Side-chain swaps in a nanobody against a flavin-dependent oxidoreductase

The target is an LLM class flavin-dependent oxidoreductase from Mycobacteriales.

Target sequence: MAKTSTGLRFPAKVGVWWNSEPWPIREAQAIAKDIEAMGFGSLFMPEGGGKDALIESAAFLAATDRLVVGTGIANIHFRIPLPAETGARTLAALYLGRFVLGLGVSHAPTWSRCSKVRTASR

Starting nanobody, numbered sequentially along the chain: QVQLVESGGGLVQAGGSLTLSCVASGRTFNILATGWFRQAPGKEREFVAAITTADGYRNYADSVKGRFTISRDDAKNTVYLQMNSLKPEETAVYYCAALAEVEIGGLINLKFYWGQGTQVTVSS

Predicted structure:
């Protein structure tokens, strides 16, 4: 079992990148539980304007017990620096070692190759 | 849609071995991972093992590490669970499960599919 108590580590387990924005948040939470139940270590999502990435991350963290949740990536144009920093720090404090903030622009998903498991690109 | 059919369950003495098979058919979806769960009477369903489709990465519950091995035969669309050194507390219905992509209106959702289960009974 990968260590999560002293900081974020990408575990030996693989994760899932999934564009969850089109789906109702309660359905997406159930899917996050299923991802965790299958034994994946992480779930990463993009931010294209359909949902707030920090709020959706909080919903996924609340619905799961051990899953690492992160943005791959949160759009730097959607919030000014202070709310981005404080939101990320709040999630990191509440869910010790389970939240990852990735920042960038919303042109194309570049993170889809980080895990050995992927969704179809669109 | 994806259909999952388990086989290989049965009665075995404690310390014995069984191999479970899960055959996937109707493969119109991209399966991300296939795994095994088990449910003993009066208990919640629990994770046993999983293998990813793309890279063959394997994950096991702590309680079965070193005794169970999951593997995949792509030619047969089959995932196997080799169970060695079985214990009476591992008596349960074993379910195959798959996490798969589903396209809806040009968008990708994820769905979890379950088999009907196969009984494993480990006598002491």
């Amino acid at each position: 079992m990968a260590k999560t108590s002293t900081g974020l580590r990408f575990p030996a387990k693989v994760g899932v990148w999934w564009n969850s924005e089109p789906w109702p948040i309660r359905e997406a939470q159930a899917i996050a539980k299923d991802i965790e139940a299958m034994g994946f270590g992480s779930l990463f999502m993009p931010e294209g304007g359909g949902k707030d990435a920090l709020i959706e991350s909080a919903a996924f963290l609340a619905a799961t017990d051990r899953l690492v949740v992160g943005t791959g990536i949160a759009n730097i144009h959607f919030r000014i620096p202070l709310p981005a920093e404080t939101g990320a720090r709040t999630l990191a404090a509440l869910y010790l070692g389970r939240f990852v903030l990735g920042l960038g622009v919303s042109h194309a998903p570049t993170w889809s190759r980080c895990s050995k498991v992927r969704t179809a690109s669109r | 849609q994806v259909q999952l059919v388990e086989s290989g369950g049965g009665l075995v003495q404690a310390g014995g071995s069984l191999t479970l098979s899960c055959v996937a058919s109707g493969r119109t979806f991209n399966i991300l991972a296939t795994g095994w769960f088990r449910q003993a009477p009066g208990k919640e369903r629990e994770f046993v093992a999983a293998i990813t489709t793309a890279d063959g990465y394997r994950n096991y519950a702590d309680s079965v590490k070193g005794r169970f091995t999951i593997s995949r035969d792509d030619a047969k669309n089959t995932v196997y669970l080799q169970m060695n050194s079985l214990k009476p507390e591992e008596t349960a219905v074993y379910y195959c499960a798959a996490l798969a992509e589903v396209e809806i209106g040009g968008l990708i959702n994820l769905k979890f599919y379950w088999g009907q289960g196969t009984q494993v009974t480990v006598s002491s």

All structures and outcomes here are computed predictions, untested by experiment.

Trial 1. L107Y and I108D alter the nanobody's CDR3 loop, where L107 rests on target P22 and W23, and I108 makes backbone hydrogen bonds to target W18 and W23. Predicted binding weakens, so the starting nanobody remains the working design. The binder shifts, with Y107 grazing target N19 and D108 meeting target S112. Losing the loop's hold on target W23 may be the cost.

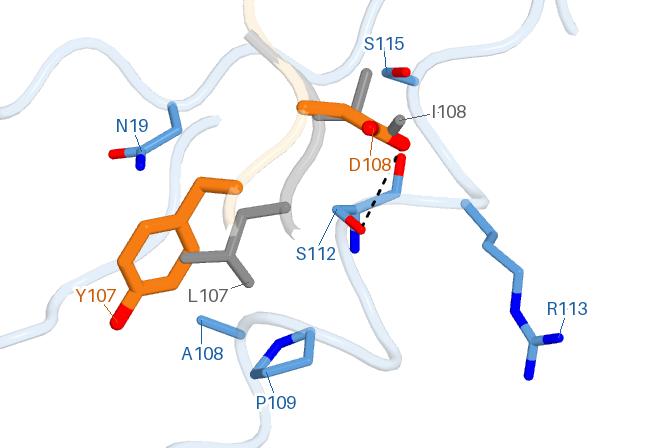
L107Y and I108D near target N19, S112 and R113, with old side chains gray, new ones orange and target residues blue. The close-ups each come from a single predicted structure, whose polar contacts are dashed; a bond that most other predictions lack is treated as absent in the text.

Trial 2. A50W enlarges a CDR2 alanine lying against target M38, and L110K replaces a CDR3 leucine nestled among target W18, I31 and I35. The variant is predicted to be a far weaker binder and is dropped. No reliable binding arrangement emerges. Either crowding by tryptophan or a charge in that greasy patch could be responsible.

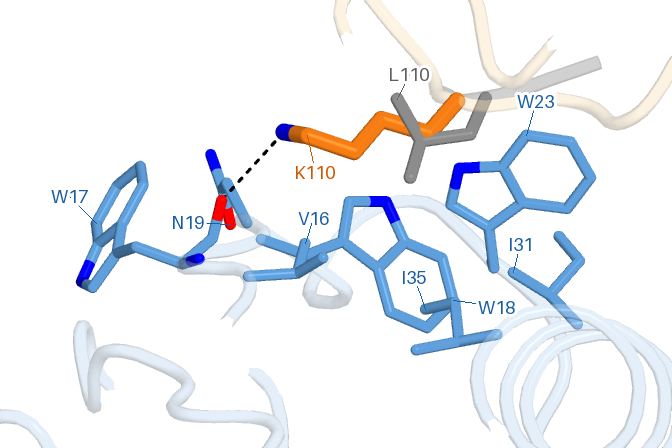
L110K among target V16, W18, I31 and I35.

Trial 3. N59F replaces a CDR2 asparagine that brushes target G39, and G106T a CDR3 glycine with no lasting target contact. Computed binding comes out far weaker than for the working design, which stands. The binder's placement is too uncertain for contacts to explain this, though the loop may need glycine's flexibility.

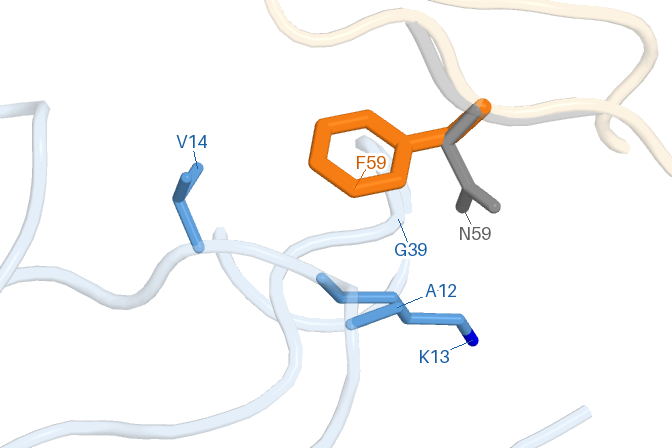
N59F near target K13, V14 and G39.

Trial 4. In CDR3, E101M replaces a glutamate lying on target T119, and I108D again replaces the isoleucine with backbone bonds to target W18 and W23. The predicted verdict is strongly favorable, and both swaps enter the working design. M101 finds no consistent partner and D108 only skims target W17, so their own contacts explain little. The binder repositions, however, bringing its framework F37 and F47 onto target D34 and A37, and its T52 onto target G39. This new seating may supply the gain, though neither swap can be credited alone.

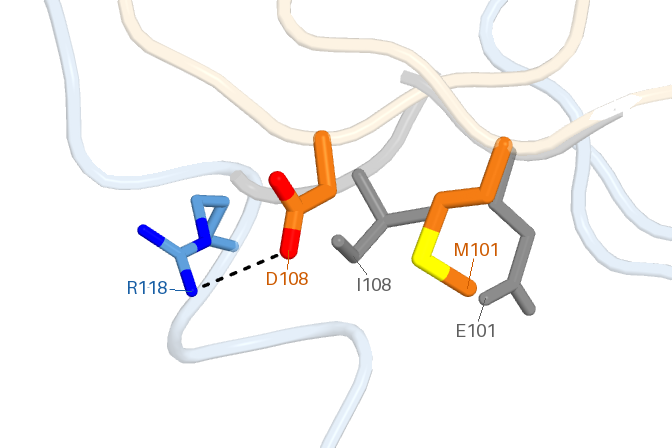
E101M and I108D, shown with target R118.

Trial 5. N59H changes an asparagine now hydrogen-bonded to the backbone of target A37, and L99F a CDR3 leucine touching target F40. The prediction is a severe impairment, and neither is kept. No trustworthy complex results; the rings may disturb that bond or crowd the interface.

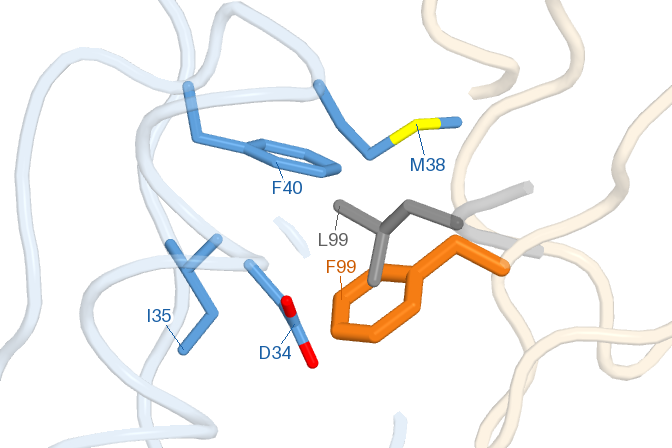
L99F beside target I35, M38 and F40.

Trial 6. G35W replaces a CDR1 glycine just reaching target M38, and N109T a CDR3 asparagine that lies against target N19 and hydrogen-bonds to its backbone. In sum, the pair is a large predicted setback and is discarded. The binder cannot be placed reliably. Tryptophan plausibly lacks room, and threonine may be too short to keep the bond.

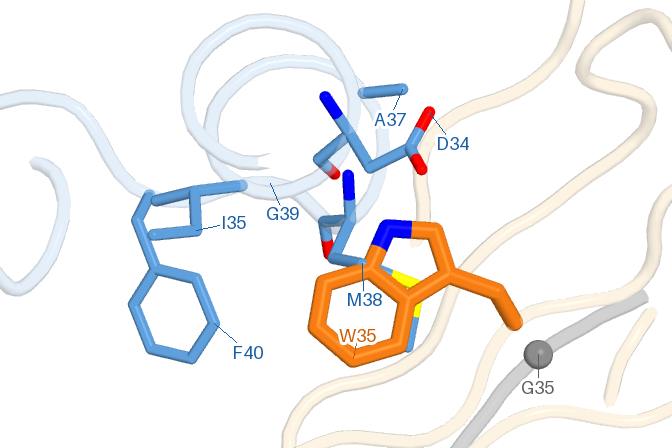
G35W near target D34, M38 and F40.

Trial 7. A33G trims a CDR1 alanine resting on target M38 and F40, while V102I enlarges a CDR3 valine without a stable target partner. Predicted binding is essentially unchanged, and the working design stays. G33 only grazes those residues and I102 remains unengaged, suggesting that alanine's methyl group is not essential.

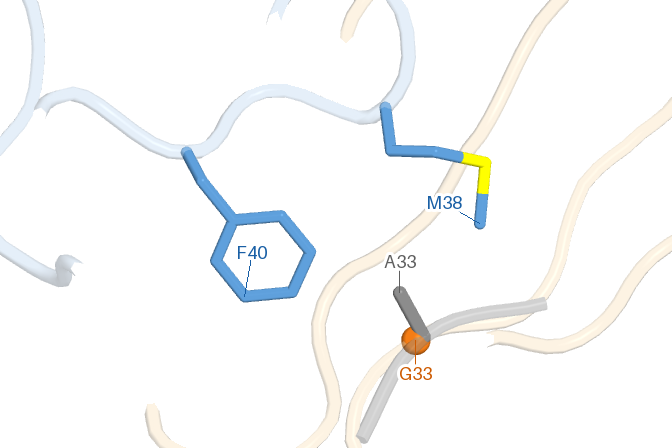
A33G opposite target M38 and F40.

Trial 8. A50I adds branched bulk where alanine meets target M38, and N109S shortens the residue bonded to target N19. This variant is modelled as a much weaker binder and is set aside. There is no dependable structure to inspect, but crowding or a lost hydrogen bond would fit the earlier swaps at these positions.

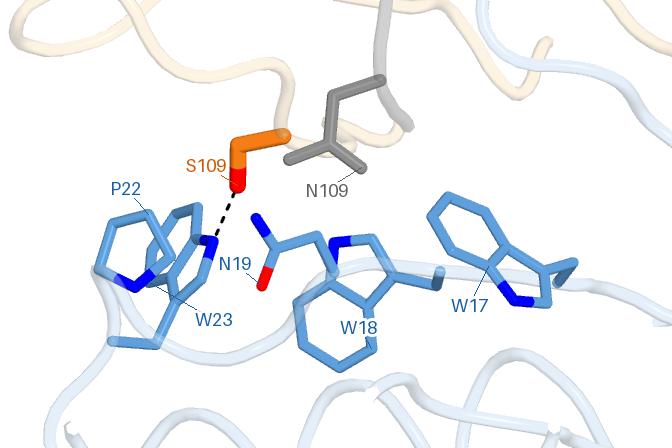
N109S near target W18, N19 and W23.

Trial 9. D55G removes a CDR2 side chain touching target V14, and L99H replaces the leucine against target F40. Computed binding comes out far weaker, so both are left behind. The binder has no well-defined placement. Polar histidine may suit this oily surface poorly, or glycine may loosen CDR2.

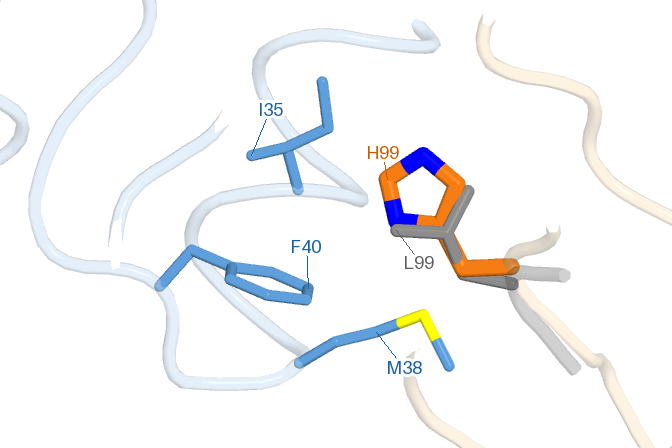
L99H beside target I35, M38 and F40.

Trial 10. L99F revisits the leucine on target F40, while L110V shortens one that now touches target V16 and W18, with a backbone hydrogen bond to the latter. The predicted verdict is unfavorable, and the working design holds. F99 reaches target V16, I35 and F40, while V110 keeps target W18 but loses V16. Binder T52, D55 and Y57 also lose contacts, so the larger ring may gain its reach at CDR2's expense.

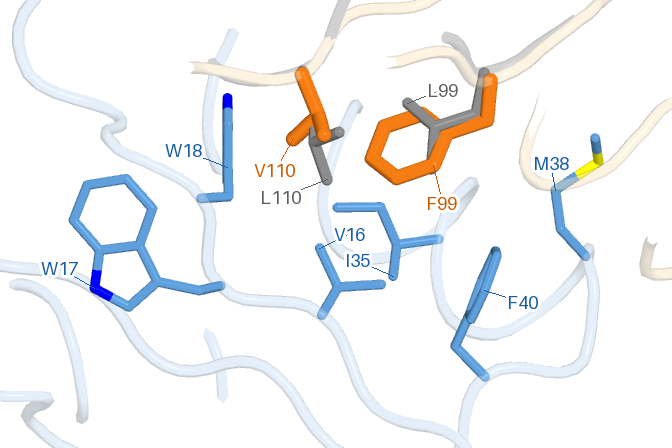
L99F and L110V with target V16, W18, I35 and F40.

Trial 11. T52I replaces a CDR2 threonine on target G39 and F40, and L110I reshapes the leucine on target V16 and W18. The prediction is a probable improvement, and both join the working design. I52 adds target V14 to the existing contacts, while I110 preserves both the packing and the backbone bond. Binder L32, F47 and N59 gain contacts too. A more hydrophobic residue at 52 plausibly suits this nonpolar patch, though the swaps are not tested separately.

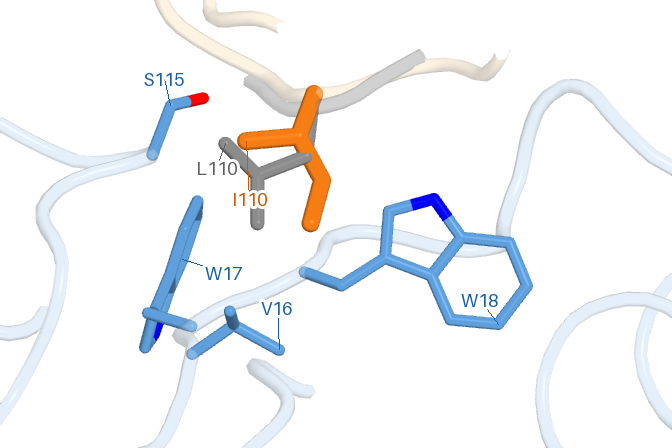
L110I beside target V16, W17 and W18.

Trial 12. A50R replaces the alanine on target M38, and F112L a CDR3 ring spanning target helix residues I31, D34, I35 and M38. Overall this is a predicted setback and is not adopted. R50 hydrogen-bonds to the backbone of target M38, but L112 loses target I31 and I35, and binder F37 and F47 shed helix contacts as the nanobody moves. The new bond apparently cannot repay the lost aromatic packing.

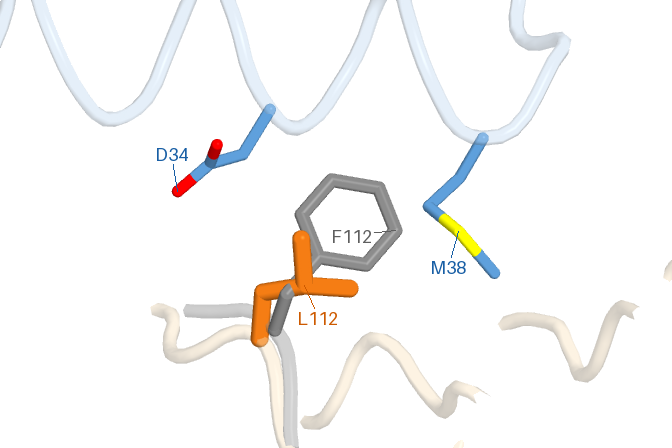
F112L facing target D34 and M38.

Trial 13. In CDR2, I52L reshapes the residue on target V14, G39 and F40, and Y57F removes the hydroxyl from a ring on target G39. The variant is expected to bind about equally well, and the working design is retained. Both new residues keep those contacts, although binder L32 leaves target V117. Neither the exact branching nor the hydroxyl seems important.

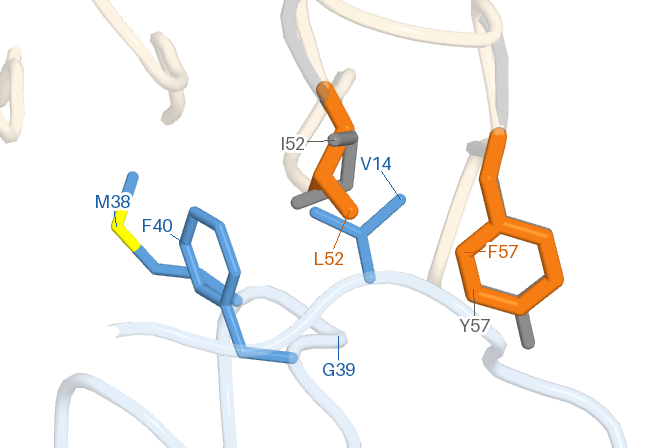
I52L and Y57F with target V14, G39 and F40.

Trial 14. N59I replaces the asparagine that bonds to target A37 and touches G39, and I110M the isoleucine on target V16 and W18. Modelled binding comes out far weaker, and neither swap carries forward. M110 extends to target I31 and I35, but the binder shifts, losing the hydrogen bonds at its positions 59, 109 and 110. Extra greasy contact seems a poor trade for these anchors.

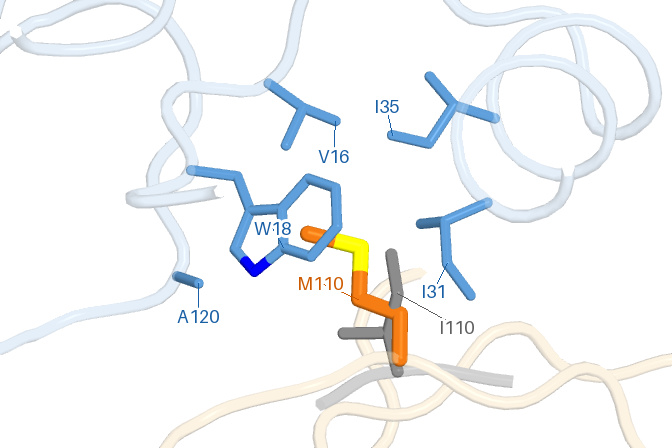
I110M among target V16, W18, I31 and I35.

Trial 15. A50F enlarges the alanine against target M38, and I52T restores threonine where isoleucine covers target V14, G39 and F40. The predicted verdict is strongly unfavorable, leaving the working design in place. F50 spreads over target M38, G39 and F40, while T52 scarcely reaches target V14. The binder shifts and its A33 leaves target M38, suggesting that the ring displaces its neighbors.

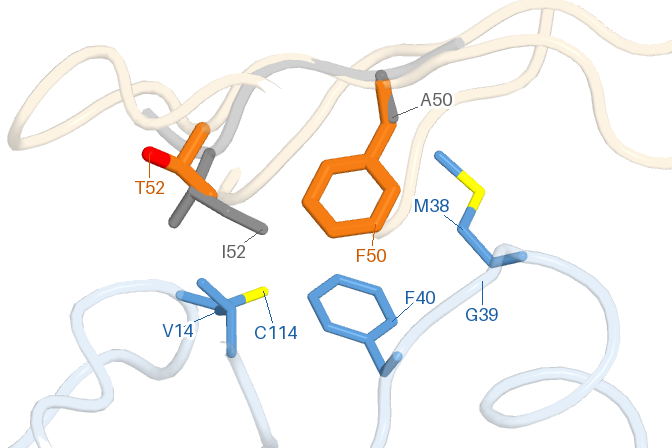
A50F and I52T with target V14, M38, G39 and F40.

The best design overall carries T52I, E101M, I108D and I110 from the L110I swap. Its interface is confidently modelled, and it is predicted to bind far better than the start.

Final sequence: QVQLVESGGGLVQAGGSLTLSCVASGRTFNILATGWFRQAPGKEREFVAAIITADGYRNYADSVKGRFTISRDDAKNTVYLQMNSLKPEETAVYYCAALAMVEIGGLDNIKFYWGQGTQVTVSS

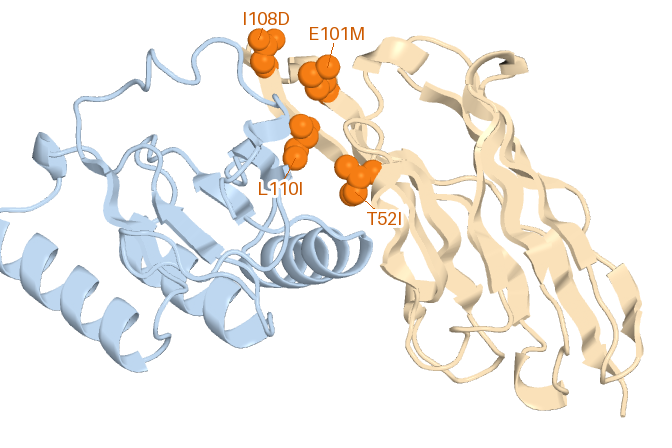
The whole final complex, with the target pale blue, the binder pale orange and side chains that differ from the start as orange spheres.

The predictions favor a binder that covers the target's I31 to M38 helix and neighboring F40 with closely fitted nonpolar side chains: aromatic F37, F47 and F112, leucine at 99, and small residues at 33, 35 and 50. Binder position 52 does well with isoleucine or leucine against target V14 and F40, and 110 with isoleucine against target V16 and W18. Hydrogen bonds from binder N59, N109 and the backbone of 110 appear to fix the alignment. Binder M101 and D108 are favored as a pair, and end up touching target S115 and C114.

The predictions disfavor bulk at binder 35 or 50, rings at 99, lysine at 110, a smaller residue at 112, and replacing either anchoring asparagine. Because the swaps all come in pairs, these lessons are firmest where they recur, at 50, 59 and 99.